Designing a minibinder against a bacterial DUF1844 protein

The target was a bacterial DUF1844 domain-containing protein, with this sequence: MPQGVDLEDLTPEERTRVEEAAREMAQVREQIASVPASEVIANHLMGFYELTAIHLSQDPPNLAEASVAIDAMRAVVEGLQGRLGNNEPTLVQALSQLQLAFVQLTDEHRGGNEAGARQAASARSDDDNPWTA

The starting design was an 82-residue minibinder: MSLREEAVETFEKLIKEVEELLKHASSRKRIIFEQFRSFLKAMKESFLNEIDENGEENEPSLRFQFAQIARRLAYFLELISQ

The predicted pose of the binder on its target:
Amino acid sequence: MPQGVDLEDLTPEERTRVEEAAREMAQVREQIASVPASEVIANHLMGFYELTAIHLSQDPPNLAEASVAIDAMRAVVEGLQGRLGNNEPTLVQALSQLQLAFVQLTDEHRGGNEAGARQAASARSDDDNPWTA
Amino acid sequence: MSLREEAVETFEKLIKEVEELLKHASSRKRIIFEQFRSFLKAMKESFLNEIDENGEENEPSLRFQFAQIARRLAYFLELISQ
């Protein structure tokens, strides 16, 4: 219901428009419900990838905020291992590439962001790399 | 146009746009753009494989997923091209 407006107060044309909008919204809900949760979640993980890349692309790179986004992406990927659907290998690879980019940019920024660099370096160590296990 | 053809066209267009950005990218942004190009290529392959394996049975769902992914990636490309 838009802004508390009662349907009885609408003109026939306004009522039709409100009912069409409600039908369209219900159709969208049905489309989302018809998609495996893993695929919807994979799409949200692309958002974490994008957030990381945005912070890393700043001049200078915002390593502290990028590390937060990387950690969020990693937490979901690891927590849903085997359950992220067909895009899981792509997202795992994307996470690894973001961790590599973080390291490369941290090396260029050494001394200016030691706390963030230390956290990211720990996350990217071979012991923490899911592909070396 | 089939879903497969639409997906190829869309991903290749996005990849080409990233390759244009790479021509003038600073060394810092080059790292990000190269990774995004690799991500697009991997997403393209993954989605085409899914279409080839399950597309006839799942086409309405795959078309919805494709539209959402394509819109997200195109918007992101505009954001990072600034």

The site was mostly helical. One stretch of the target, from Q31 to P61, presented hydrophobic side chains such as M46, Y49 and L56 among the acidic E39, E50 and D59. Another, from N86 to E108, added the polar N86, N87, T90 and Q97 and the nonpolar A101 and L105. The binder met both through its second helix. All structures and binding effects described here came from computation, not measurement. Each design was made from, and compared with, the best one so far, called the parent.

What M to L at position 43 did to predicted binding was strengthen it. The binder's methionine had rested against target M46, N87 and T90, and leucine kept M46 and T90 while giving up N87. A less flexible hydrophobic side chain may have fitted this spot at lower cost. This design became the parent.

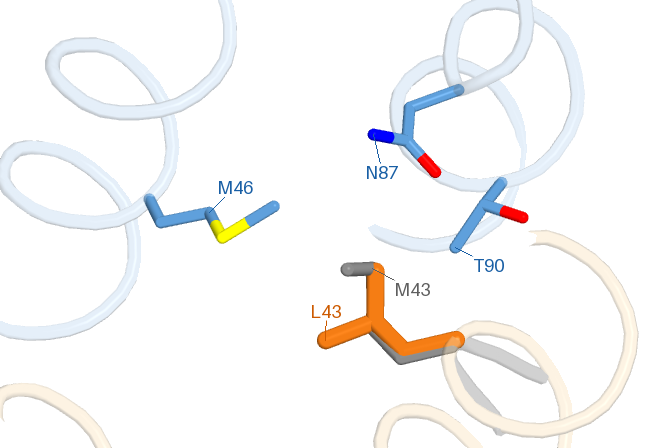
M to L at position 43, with the old side chain in gray, the new one in orange, and target M46, N87 and T90 in blue. Each close-up shows one of several predicted models, with close polar atoms joined by dashes; the discussion ignores those that don't recur across predictions.

According to the structural model, F to L at position 64 decreased binding. The ring had lain against target Q31, which leucine only grazed, suggesting that the smaller side chain lacked reach.

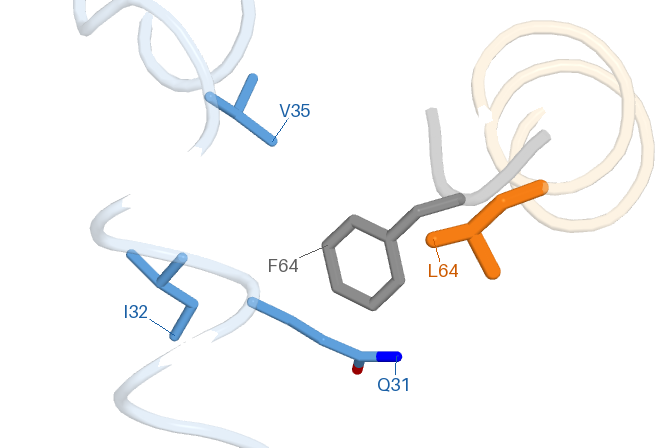
F to L at position 64, with target Q31, I32 and V35.

Changing A to Y at position 42 and S to L at position 46 was predicted to hurt binding badly. Binder A42 had sat against target T90, while S46 hydrogen-bonded to target N87 and the backbone of N86. The variant could not be placed reliably, so its contacts were unknown. Crowding by tyrosine and loss of the serine hydroxyl were both plausible causes.

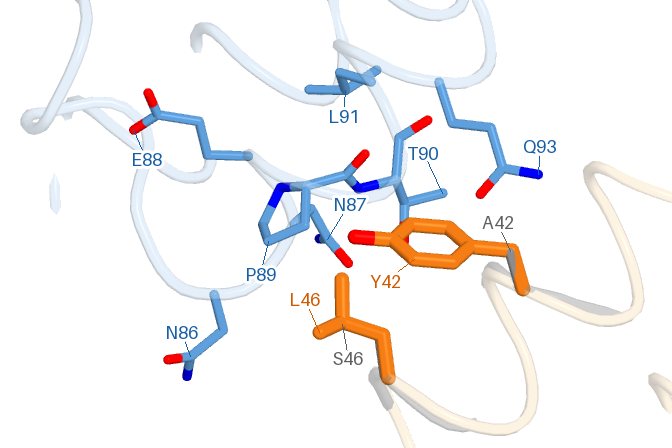
A to Y at position 42 and S to L at position 46, overlaid on the parent's pose near target N86, N87 and T90.

For the binder carrying F to S at position 36 and F to H at position 76, modelled association was strongly disfavored relative to the parent. F36 had packed against target Y49 and made a backbone hydrogen bond to it, whereas serine hardly reached it. At position 76, contact shifted from target E50 and A53 to Y49 and E50, and binder R72 stopped packing against target E50. Making two hydrophobic positions polar probably cost burial, though their effects could not be separated.

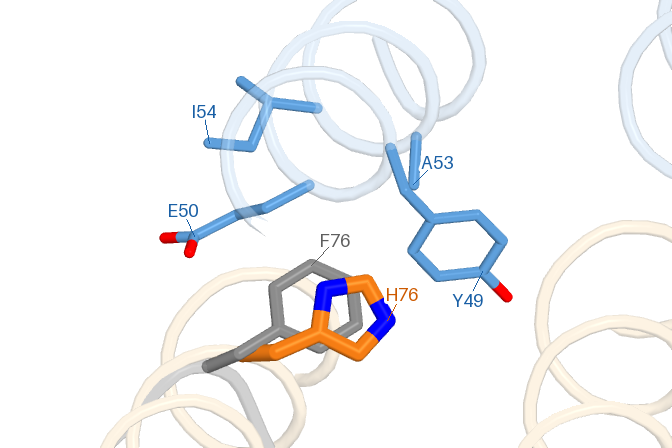
F to H at position 76, with target Y49, E50, A53 and I54.

I to S at position 32 was evaluated, and the prediction was strongly unfavorable. Isoleucine had nestled against target L56, while serine only brushed A53 and S57. Because this mutation came alone, it pointed to an important hydrophobic contact that a small polar side chain could not supply.

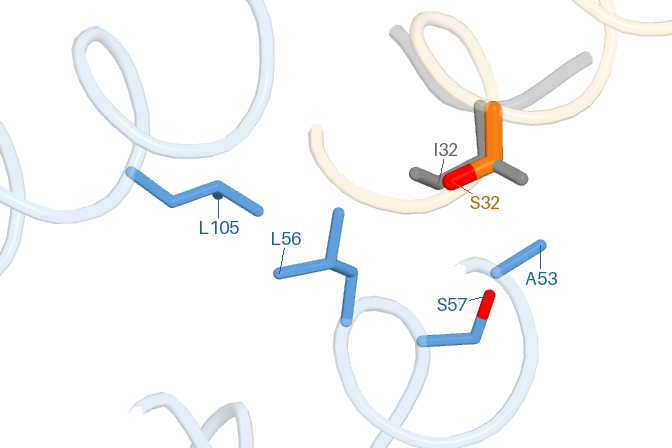
I to S at position 32, with target A53, L56, S57 and L105.

Per the model, F to I at position 64 impaired recognition of the target. Like leucine, isoleucine made only glancing contact with target Q31, so different branching apparently did not replace the ring in this parent.

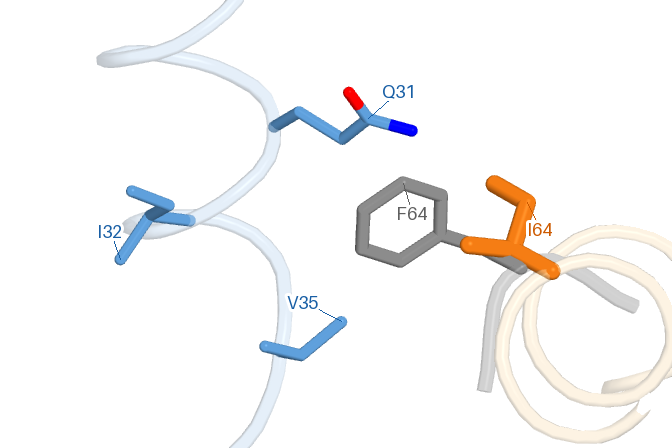
F to I at position 64, with target Q31, I32 and V35.

What F to N at position 64 and I to N at position 69 did together was weaken predicted binding. Binder N64 lost target Q31 and found no steady partner, while N69 still lay against target M46. Binder L73 replaced L43 against that methionine, and R72 lost its hydrogen bond to target N43. Polar amides probably suited this surface less well, but neither mutation was tested alone.

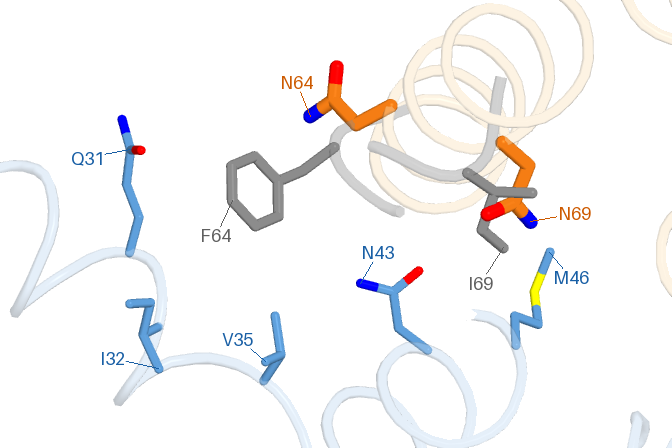
F to N at position 64 and I to N at position 69, with target Q31, N43 and M46.

According to the structural model, F to L at position 36 with Q to M at position 68 increased binding. Leucine gave up the packing and backbone hydrogen bond with target Y49, retaining only a light touch, and M68 skimmed target N43 as glutamine had. Elsewhere, binder I32 gained target A53 and F64 gained target V35, while F39 lost target M46. The mutated residues' own contacts did not explain the gain, which may have come from the helix settling differently. Both mutations joined L43 in the new parent.

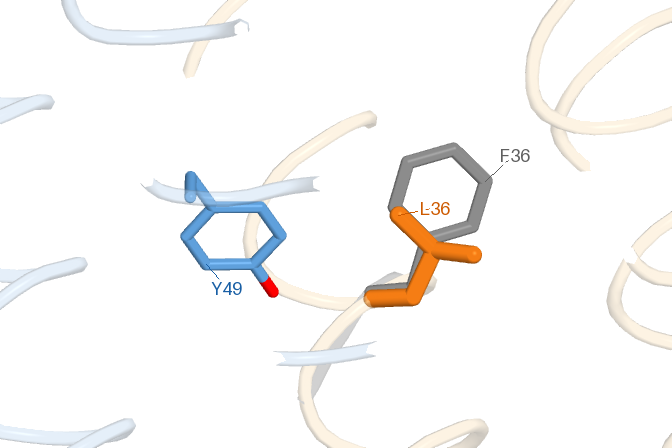
F to L at position 36, with target Y49.

The E to A change at position 56 was neutral for computed binding. Neither side chain engaged the target steadily, and binder I31 lost its contact with target Q104 at no evident cost. The mutation was not kept.

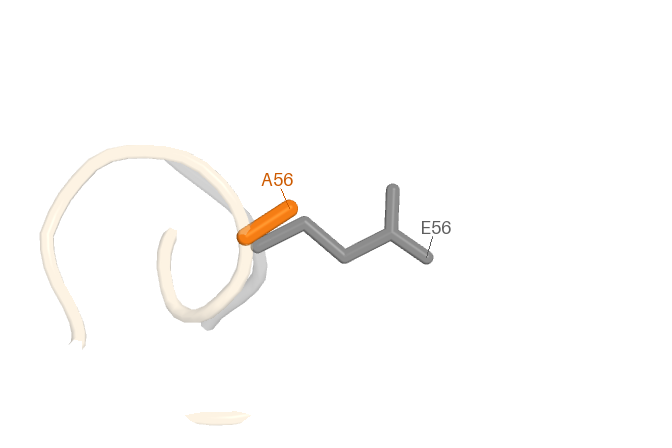
E to A at position 56, with no target residue close enough to draw.

For the binder carrying Q to L at position 35 and N to K at position 49, predicted association was on par with the parent. Q35 had packed against target Q97 and hydrogen-bonded to its backbone. Leucine lost that bond but lay against Q97 and L98 and made a backbone hydrogen bond to target Y49, while binder F39 regained target M46. These changes may have cancelled out. Binder position 49 had no lasting contact either way, and the parent was retained.

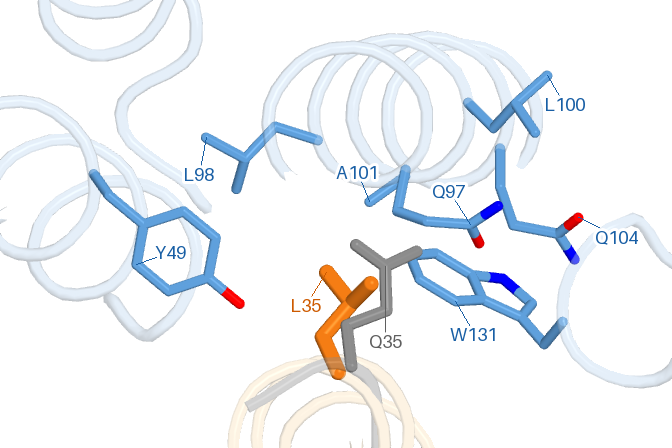
Q to L at position 35, with target Y49, Q97 and L98.

P to Y at position 60 with F to I at position 76 was evaluated, and the computed call was unfavorable. Tyrosine grazed target Q31 and S34, where proline had made no steady contact. I76 kept target E50 but lost I54. Binder R72, L79 and I80 gained packing against target G47, E50 and A53, respectively, but I32 lost A53 and R72 lost its hydrogen bonds to target N43. The new packing apparently did not repay those losses.

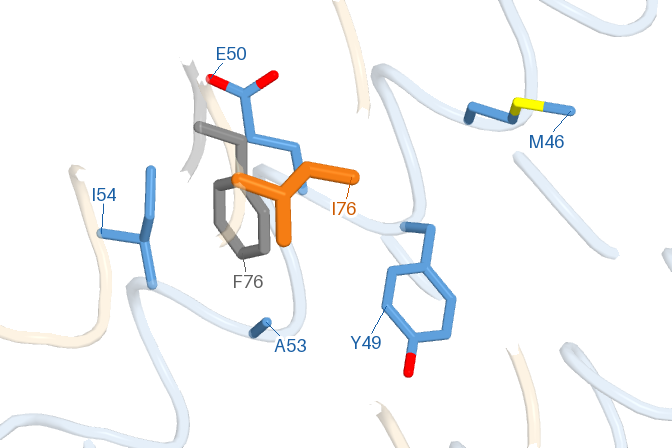
F to I at position 76, with target E50, A53 and I54.

Per the model, N to K at position 49 with F to I at position 64 probably left recognition intact. Binder position 49 again stayed out of the interface. In this parent F64 reached target Q31, I32 and V35, and isoleucine held on to Q31 and V35. That remaining packing might explain why a previously harmful mutation was tolerated here, although the lysine's part was not isolated. Neither mutation was carried forward.

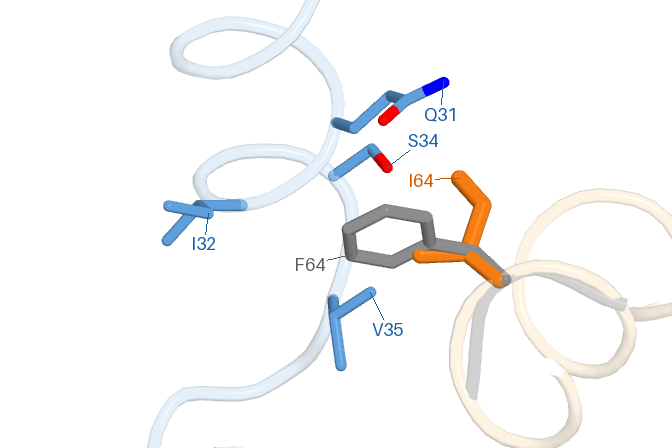
F to I at position 64, with target Q31, I32, S34 and V35.

Changing Q to F at position 65 and F to R at position 76 hurt predicted binding severely. Q65 had rested against target V35 and E39, and F76 against target E50 and I54. No trustworthy arrangement of the complex emerged, so new contacts could not explain the loss. Any attraction between the arginine and target E50 was evidently not enough to rescue the pair.

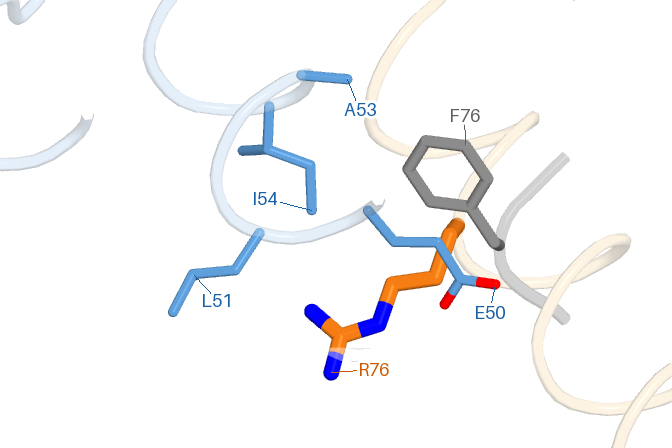
F to R at position 76, with target E50, L51, A53 and I54.

For the binder carrying A to G at position 42 and I to T at position 69, modelled association roughly matched the parent's. Alanine had only brushed target T90, whereas glycine made a backbone hydrogen bond to it. Threonine, branched like isoleucine, stayed against target M46, and binder L36 gained a backbone hydrogen bond to target Y49. The smaller residues seemed tolerable together, but were not adopted.

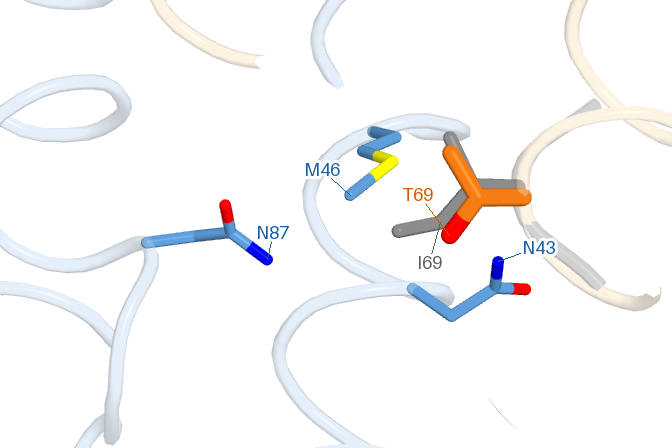
I to T at position 69, with target N43, M46 and N87.

A to S at position 67 was evaluated, and the prediction was neutral. Neither residue held a contact with the target, so the added hydroxyl presumably had nothing to offer there. The parent stood.

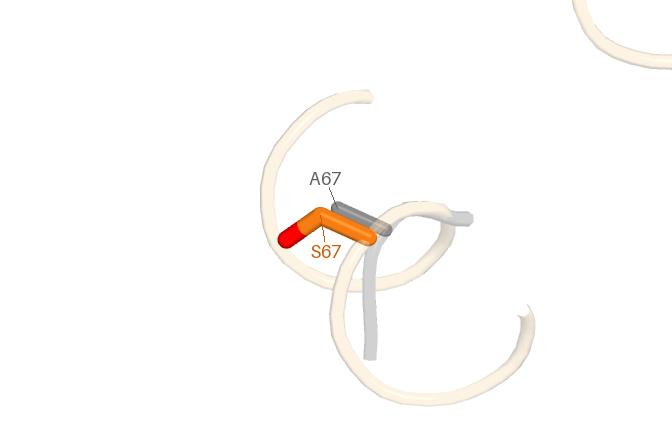
A to S at position 67, with no target residue near enough to show.

Per the model, E to K at position 6 with F to I at position 64 probably preserved recognition. Position 6, on the binder's first helix, made no steady target contact with either charge. Isoleucine again kept target Q31 and V35 and lost I32, supporting the idea that this parent tolerated it. Neither mutation was kept.

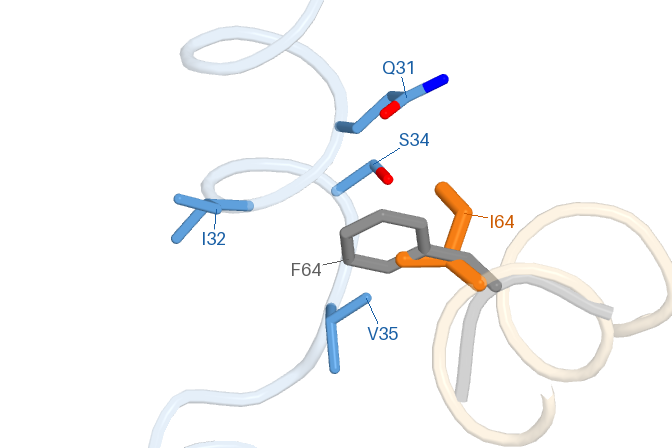
F to I at position 64, beside target Q31, I32, S34 and V35.

What M to F at position 68 did to predicted binding was weaken it. The ring pressed against target N43, which methionine had only skimmed, but binder R72 lost its packing against target M46. The added bulk may have disturbed this arginine, one helical turn away.

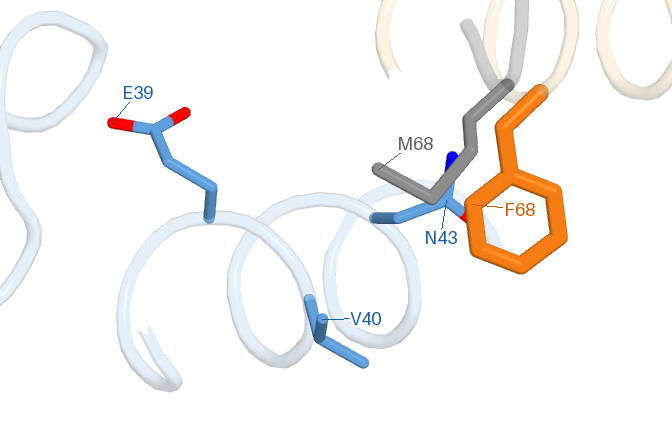
M to F at position 68, with target E39, V40 and N43.

The best design overall carried F to L at position 36, M to L at position 43 and Q to M at position 68. It was predicted to bind far better than the start, with a confidently modelled interface. Its sequence was: MSLREEAVETFEKLIKEVEELLKHASSRKRIIFEQLRSFLKALKESFLNEIDENGEENEPSLRFQFAMIARRLAYFLELISQ

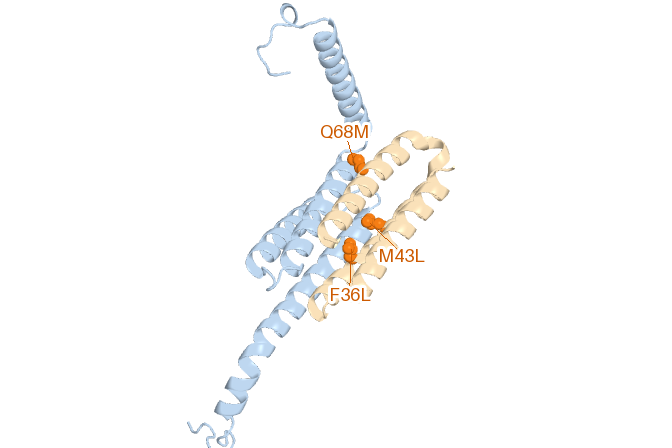
The final complex, with the target in pale blue, the binder in pale orange, and side chains that differ from the start as orange spheres.

The predictions favored a hydrophobic helical face supported by specific polar contacts. Single mutations argued for hydrophobic bulk at binder position 32 against target L56, and leucine at 43 against target M46 and T90. Phenylalanine was the safest choice at 64, although isoleucine was tolerated in the later parent. Every design that replaced F76 fared worse, though always alongside another mutation, and L36 and M68 were supported only as a pair. Binder I31 and F39, never varied, added packing around target L105 and Y49, respectively.

Among polar contacts, the favored design paired binder R28 with target D59, R72 with target E50 and N43, S46 with target N86 and N87, and Q35 with the backbone of target Q97, although leucine at 35 appeared acceptable. The predictions discouraged a small polar residue at 32, phenylalanine at 68, bulky residues together at 42 and 46, and asparagines together at 64 and 69. Mutations away from the interface brought no evident gain.